The binder covers a largely helical surface of the transcription antitermination protein NusB from Betaproteobacteria, where leucine, tyrosine, proline and valine side chains lie among polar and acidic ones.

The target sequence is: MKTNPRRRARELVLQGLYERQLGGAAAEQIAADLRESAGHQRADQPYFGELWIGVARDYDALVARIAPYLDRKAKDLSPVERAIIVIGAWELVNRLEIPYRVVINEAVELAKAYGGTDGHKFVNGVLDKVATDVRAAEIAALARERNTPA

The starting minibinder, of 91 residues, is: MELKKYRNLTPEEAERLVEEYKGKKFESVEEFLEFLKKLSPALVHYSAYTFQIIKEYLKNANLTKEEKREVRKKAFEYHGYDRREVLEEVQ

In silico complex, binder last:
């Protein structure tokens, strides 16, 4: 059982994106339903709200950002794995205070819980490439720490 | 049901199954959900296709708002259903 309130918030956003992609419900109605769930009561509620609004608003731009790193068209991905990658990409772009390794690890854990057998490897590979693009300064700083610069 | 046949489908075979199941009529939401509970883990490598079947059902089955809500929730639940149990069963 996952006990981390932010991980629970990511799970809820994953559920919401999945349901939205099925169609027939407004994003606002899906969020209202999720806020009534027991999972929301145990989640980091402010983070759920911010993440949901961000991924819902920026969905198409996030799909475009990840598209160069996909091995097939985004529409042909597992809907769960696509949603996980979108969530991770949003965090990499918009939550710079969260270390990129943490963002990727959380996405991998979601993929292990909800994705296909080897989906977590795919998720990891895509987000690692996104991180190389959008977190270059952080990656360079970590490489210098490994080499023990003063 | 012949769930074992779904493991090694070609993309073309998977597409044909999607077209077959998109046209399938279900007598109730419960019947659809029982079908989906078995189908979703069996087509784990073709989940985009299972997703299309769910979308068509939601669009065409003349469901109430509450029935649509239940289908969306259960579809997500069954996607995350413990596939180890299903895979061990069909091995």
């Amino acid at each position: 059982m996952k006990t981390n309130p932010r991980r629970r918030a990511r799970e809820l956003v994953l559920q919401g994106l999945y349901e939205r992609q099925l169609g027939g419900a407004a994003a606002e109605q899906i969020a209202a339903d999720l806020r009534e769930s027991a999972g929301h009561q145990r989640a980091d509620q402010p983070y759920f709200g911010e993440l949901w609004i961000g991924v819902a608003r920026d969905y198409d731009a996030l799909v475009a950002r990840i598209a160069p790193y996909l091995d097939r068209k985004a529409k042909d991905l597992s809907p769960v794995e696509r949603a996980i990658i979108v969530i991770g990409a949003w965090e990499l772009v918009n939550r710079l205070e969260i270390p990129y390794r943490v963002v990727i690890n959380e996405a991998v854990e979601l993929a292990k819980a909800y994705g296909g057998t080897d989906g977590h490897k795919f998720v990891n590979g895509v987000l690692d490439k996104v991180a190389t693009d959008v977190r270059a300064a952080e990656i360079a700083a970590l490489a210098r720490e490994r080499n023990t610069p003063a | 049901m012949e769930l074992k046949k779904y493991r090694n489908l070609t993309p073309e075979e998977a597409e044909r199954l999607v077209e077959e199941y998109k046209g399938k009529k279900f007598e109730s939401v419960e019947e659809f959900l029982e079908f989906l509970k078995k189908l979703s883990p069996a087509l784990v490598h073709y989940s985009a296709y299972t997703f299309q079947i769910i979308k068509e059902y939601l669009k065409n089955a003349n469901l109430t708002k509450e029935e649509k809500r239940e289908v969306r929730k259960k579809a997500f639940e069954y996607h995350g259903y413990d596939r180890r149990e299903v895979l061990e069963e069909v091995q």

All structures and binding outcomes described here are computed predictions, not measurements. Initially, binder helix 3 rests on target Leu22 and Pro79, while helix 4 meets target Tyr18, Asp33 and Tyr114. Each step makes replacements in the parent sequence, the best binder so far.

The first step changes Arg72 to Tyr and Phe76 to Thr. The arginine lies against target Glu19 and Leu22, the phenylalanine against Leu14, Gln15, Tyr18 and Tyr114. Following these replacements, the complex is predicted to be far less stable, and the parent stands. No reliable pose emerges, plausibly because threonine cannot fill the space the ring occupied, although Tyr72 may contribute.

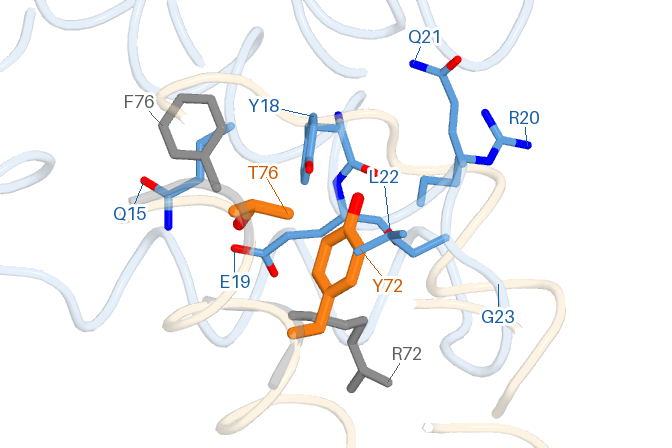
Phe76 to Thr and Arg72 to Tyr, overlaid on the parent pose near target Tyr18, Glu19 and Leu22, with old side chains gray, new ones orange and target residues blue. Only one of the repeated predictions is pictured each time, with dashes for its possible hydrogen bonds; the text counts only contacts that most of the models share.

The second step changes Lys55 to Arg, His79 to Trp and Arg83 to Asp. Lys55 contacts target Leu22, and His79 touches target Val80 and hydrogen-bonds to the backbone of Tyr114, a residue Arg83 grazes. This variant is predicted to bind far less tightly and is discarded. Its placement is uncertain; losing the histidine's hydrogen bond is one possible cause.

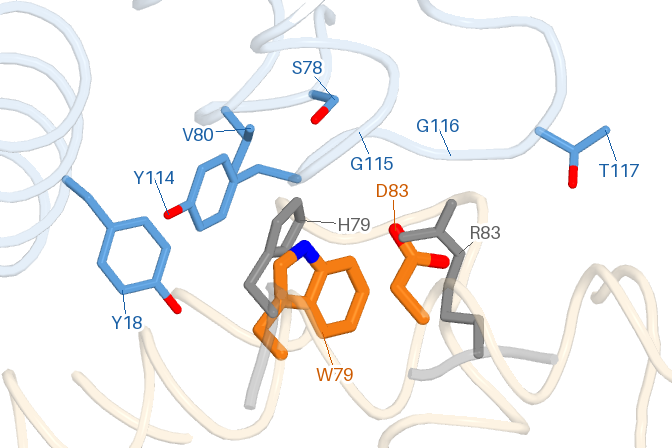
His79 to Trp and Arg83 to Asp, near target Val80 and Tyr114.

Next come Ser47 to Tyr, where the serine hydrogen-bonds to target Ser78, and Phe76 to Tyr, beside target Tyr18 and Tyr114. Predicted engagement of the target wanes sharply, and neither is kept. With no dependable structure, crowding at position 47 and burial of a hydroxyl at 76 remain conjectures.

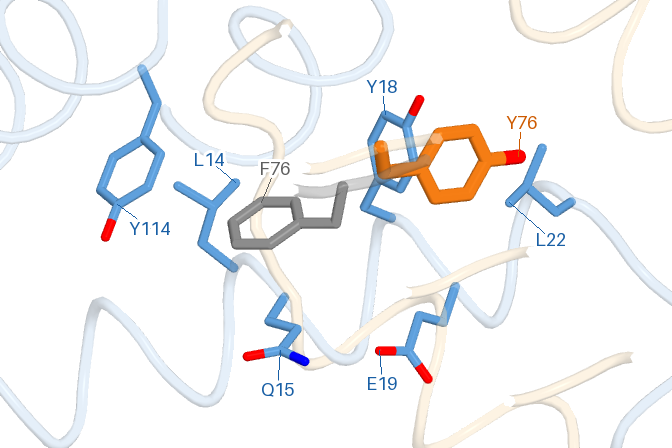
Phe76 to Tyr, overlaid on the parent pose near target Leu14, Tyr18 and Tyr114.

The fourth step combines Arg7 to Ala, Ser47 to Glu and Phe51 to Ile. Arg7 has no steady partner, Ser47 bonds to target Ser78, and Phe51 covers target Tyr18, Gln21, Leu22 and Pro79. Should these replacements be made, recognition is expected to deteriorate greatly, so the parent remains. No trustworthy pose is available to identify the cause.

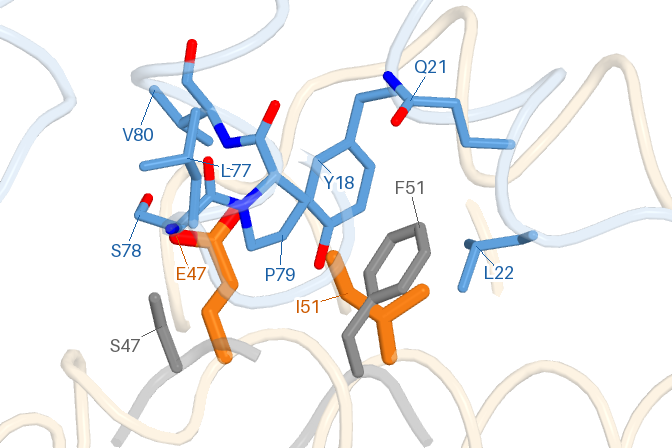
Phe51 to Ile and Ser47 to Glu, overlaid on the parent pose near target Leu22, Ser78 and Pro79.

The fifth step pairs Thr50 to Met, at a position without steady contact, with Phe76 to Trp, against target Leu14, Gln15, Tyr18 and Tyr114. This binder roughly matches the parent in prediction and is not adopted. Trp76 keeps those neighbours and hydrogen-bonds to target Gln15, suggesting room for a larger aromatic ring. Elsewhere, binder Arg83 settles against target Tyr114, while binder Lys55 leaves target Leu22.

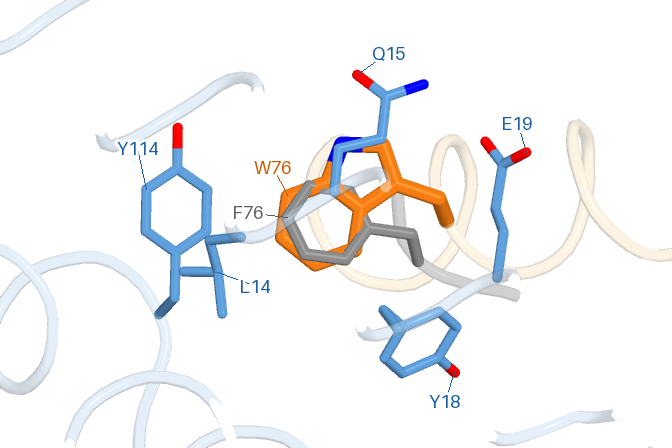
Phe76 to Trp, near target Gln15, Tyr18 and Tyr114.

The sixth step changes Phe51 to Ile, Arg69 to Lys and Leu87 to Arg. Phe51 covers the patch around target Leu22, Arg69 forms a salt bridge with target Asp33, and Leu87 has no steady partner. With these installed, the design is predicted to be a superior binder and becomes the parent sequence. Ile51 retains target Leu22 and Pro79, Lys69 preserves the bridge, and Arg87 brushes target Ala113. Binder Arg83 gains a hydrogen bond to the target's Lys112 backbone, and binder Arg84 meets target Tyr114. Closer seating of helix 4 may explain the gain, though no replacement is isolated.

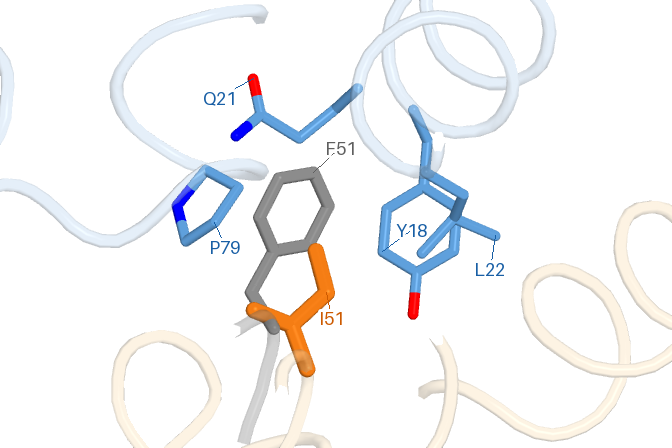
Phe51 to Ile, near target Tyr18, Leu22 and Pro79.

Leu58 to Glu and Arg87 to Ile follow, where the leucine rests on target Leu22 and the arginine grazes target Ala113. Following this pair, the modelled complex is much less stable, and the parent is retained. Neither new residue holds a contact, and binder Arg84 leaves target Tyr114, although binder Ala48 and Ile51 gain packing. A carboxylate probably makes a poor cover for Leu22.

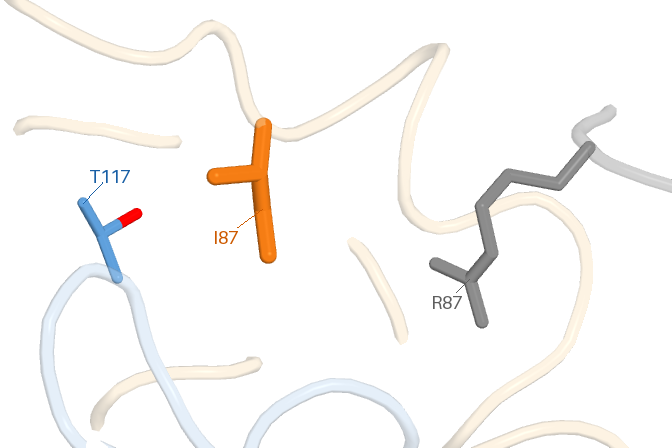
Arg87 to Ile near target Thr117, with the parent overlaid on the new pose.

The eighth step changes Ala48 to Lys, Ile51 to Leu and His79 to Phe. Ala48 skims target Leu77 and Pro79, Ile51 contacts target Leu22 and Pro79, and His79 meets target Val80 and the Tyr114 backbone. The variant is computed to bind far less tightly and is dropped. It cannot be placed reliably. Phenylalanine cannot supply the histidine's hydrogen bond, which may matter, as may lysine's bulk.

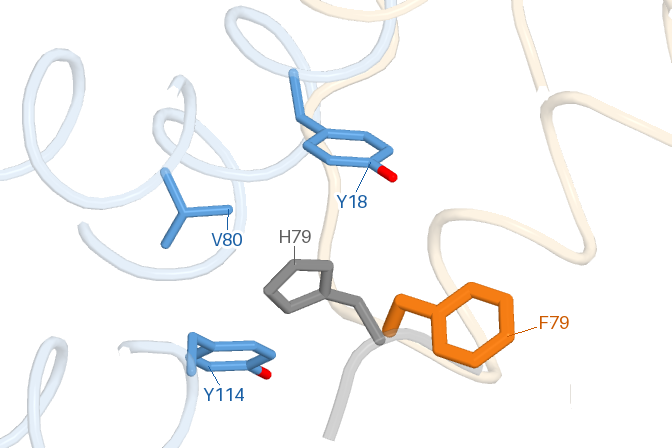
His79 to Phe, overlaid on the parent pose near target Tyr18, Val80 and Tyr114.

The ninth step changes Ile51 to Val, over target Leu22 and Pro79, and Lys73 to Ile, at the edge of target Gln15 and Glu19. Predicted engagement wanes, and the parent stays. Val51 also reaches target Tyr18 and Gln21, Ile73 remains marginal, and binder Arg72 trades a hydrogen bond to the target's Gly23 backbone for a salt bridge with Asp33. These contacts do not clearly explain the decline.

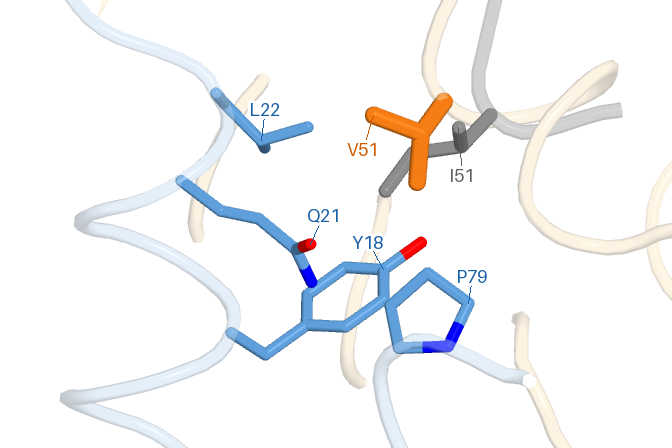
Ile51 to Val, near target Tyr18, Gln21, Leu22 and Pro79.

Next are Val44 to Leu, Lys55 to Arg and Phe76 to Asn. Val44 skims target Tyr114 through Gly116, Lys55 touches target Leu22, and Phe76 lies against target Tyr18 and its neighbours. Should these be made, recognition is expected to deteriorate severely, so none is kept. No credible pose results; as with threonine, a small polar residue at 76 probably leaves hydrophobic surface uncovered.

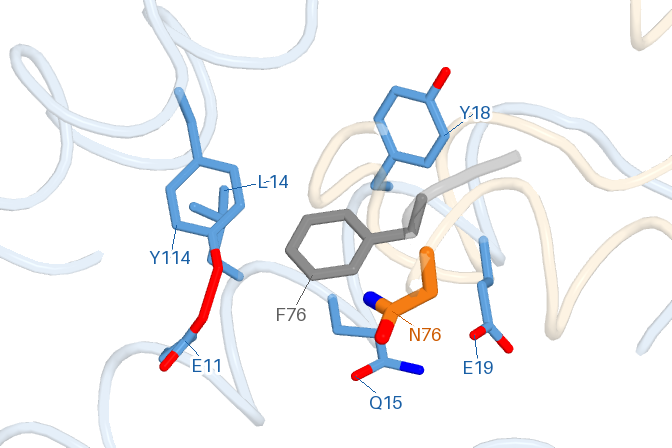
Phe76 to Asn, overlaid on the parent pose near target Leu14, Tyr18 and Tyr114.

The eleventh step changes Ser47 to Glu and Val90 to Gln. The serine bonds to target Ser78, and the valine has no steady partner. This design is predicted to outbind the parent and replaces it. Glu47 keeps the Ser78 bond and Pro79 contact, and now reaches target Val80 and hydrogen-bonds to its backbone. Gln90 bonds to target Thr117, and binder Lys65 to target Gln29, although some backbone bonds elsewhere are lost. Longer polar side chains seem to reach additional partners. Glu47 and Ile51 now coexist, so their poor showing in the fourth step presumably reflects Ala7 or the different background.

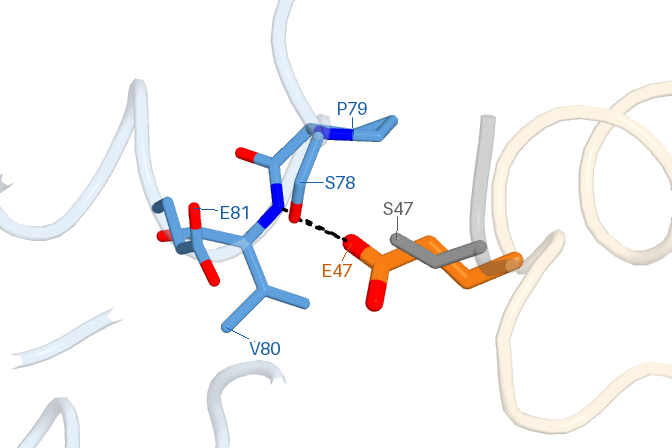
Ser47 to Glu, near target Ser78, Pro79 and Val80.

The twelfth step changes Tyr6 to Ala, outside the interface, and Val86 to Glu, where the valine grazes target Thr117. With both installed, the design is predicted to be a far inferior binder and is set aside. Neither new residue holds the target, and binder Ala48, Ile51 and Leu58 lose packing, perhaps through an indirect effect on the fold.

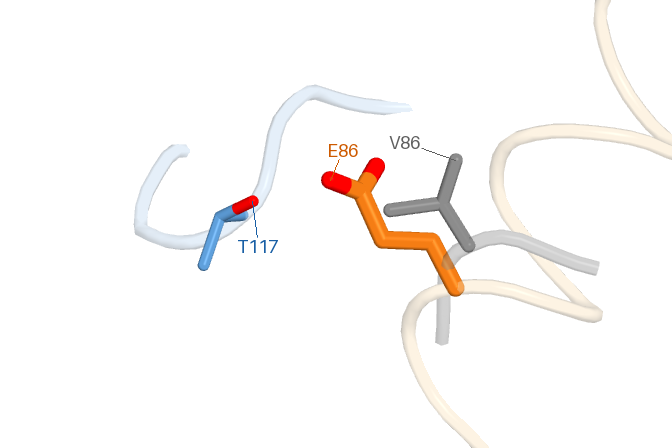
Val86 to Glu, near target Thr117.

Glu20 to Lys, Val29 to Leu and Gln52 to Arg then alter positions without steady target contacts. Following them, the computed complex is far less stable, and the parent stands. The new residues also lack partners, yet binder Glu47 loses target Val80 and binder Ala48 loses target Pro79, suggesting an indirect disturbance of helix 3.

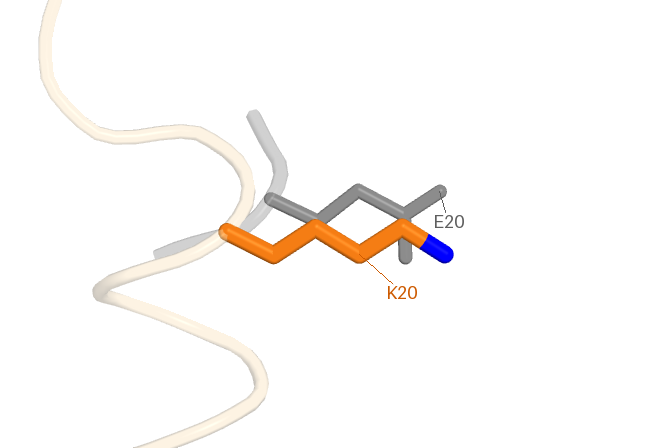
Glu20 to Lys, with no target residue close enough to draw.

The fourteenth step changes Ser28 to Glu, Pro41 to His and Arg84 to Lys, none of which steadily contacts the target in the parent. The variant is predicted to bind about as tightly and is not adopted. The new side chains make no lasting contact either, consistent with tolerant positions.

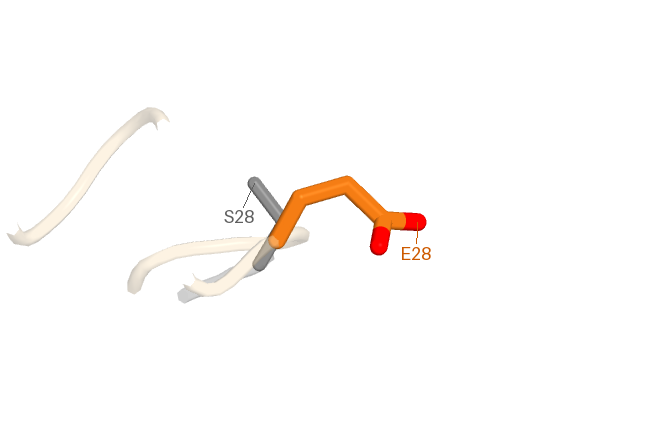
Ser28 to Glu, with no target residue close enough to draw.

The fifteenth step changes Asn60 to Lys and Lys65 to Pro. Only Lys65 has a partner, target Gln29, which it touches and hydrogen-bonds. Predicted engagement wanes steeply, and both are rejected. Pro65 loses that contact, binder Ala48 leaves target Pro79, and the pose shifts. Proline cannot donate a hydrogen bond and may also distort helix 4.

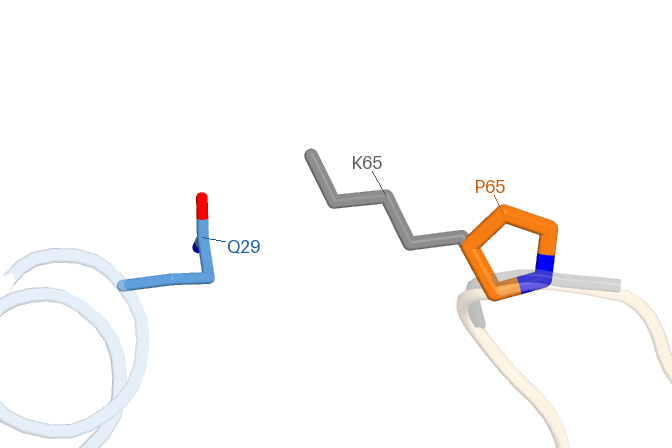
Lys65 to Pro, near target Gln29.

Lys5 to Glu and Arg7 to Ala, both outside the interface, next accompany Lys73 to Arg, where the lysine brushes target Glu19. Should these be made, recognition is expected to deteriorate, so the parent remains. Arg73 forms a salt bridge with target Glu19 and bonds to the Asp33 backbone, but binder Lys69 loses its bridge to Asp33 and binder Arg83 its bond to target Gly115. The neighbouring cations may compete, or the loop replacements may carry the cost.

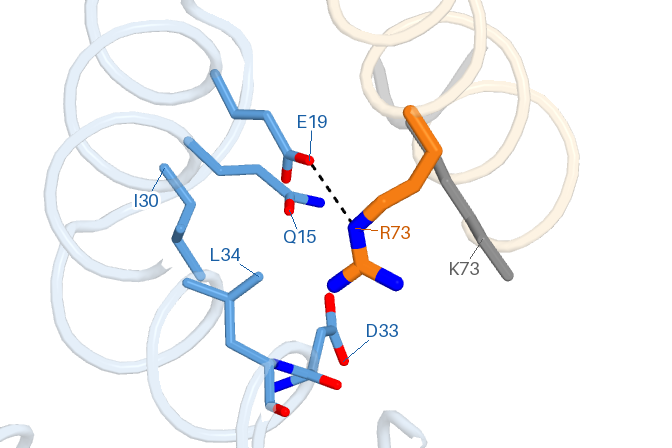
Lys73 to Arg, near target Glu19 and Asp33.

The seventeenth step changes Pro11 to Phe, Glu15 to Val and Lys73 to Arg; only the lysine reaches the target, lightly, at Glu19. This binder is predicted to underperform the parent by a wide margin and is discarded. Its pose is unresolved; the two hydrophobic replacements may disturb helix 1.

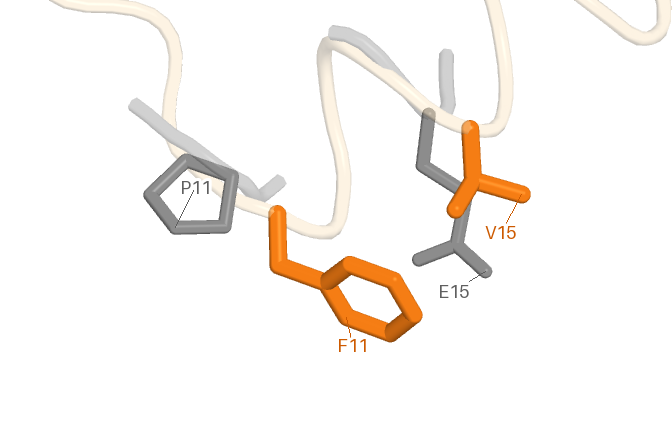
Pro11 to Phe and Glu15 to Val, overlaid on the parent pose, with no target residue close enough to draw.

The best design is that of the eleventh step, which carries Glu47, Ile51, Lys69, Arg87 and Gln90. Its interface is modelled with confidence, and it is predicted to bind far better than the start.

Its sequence is: MELKKYRNLTPEEAERLVEEYKGKKFESVEEFLEFLKKLSPALVHYEAYTIQIIKEYLKNANLTKEEKKEVRKKAFEYHGYDRREVREEQQ

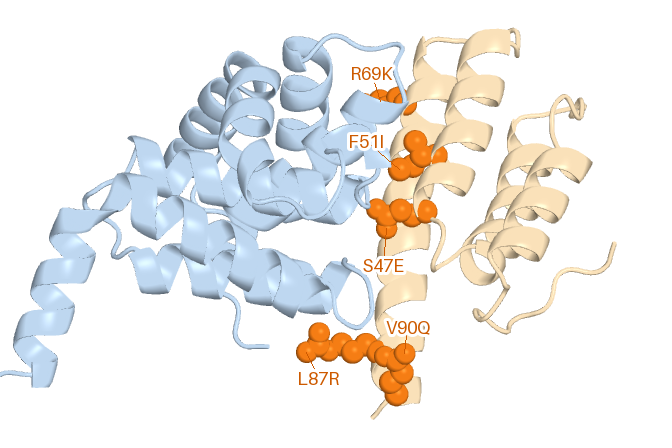
The final complex, with the target pale blue, the binder pale orange and side chains that differ from the start as orange spheres.

Against this target, the predictions favor a hydrophobic centre: binder Ile51, Ile54, Leu58 and the Lys55 side chain around target Leu22, Ala48 on target Pro79, and phenylalanine or tryptophan at 76 against target Tyr18 and Tyr114. Around it they favor polar anchors: Glu47 for target Ser78 and Val80, Lys65 for target Gln29, and Lys69 and Arg72 toward the target's acidic Asp33, Glu36 and Glu19. Binder His79, Arg83 and Arg87 bond to the target backbone from Lys112 to Gly115, and Gln90 to target Thr117. The predictions disfavor designs with small polar residues or tyrosine at 76, larger rings at 79, charge at 48 or 58, or proline at 65, and they caution against assuming that positions outside the interface are free to vary. Because every step combines replacements, each of these preferences remains an inference.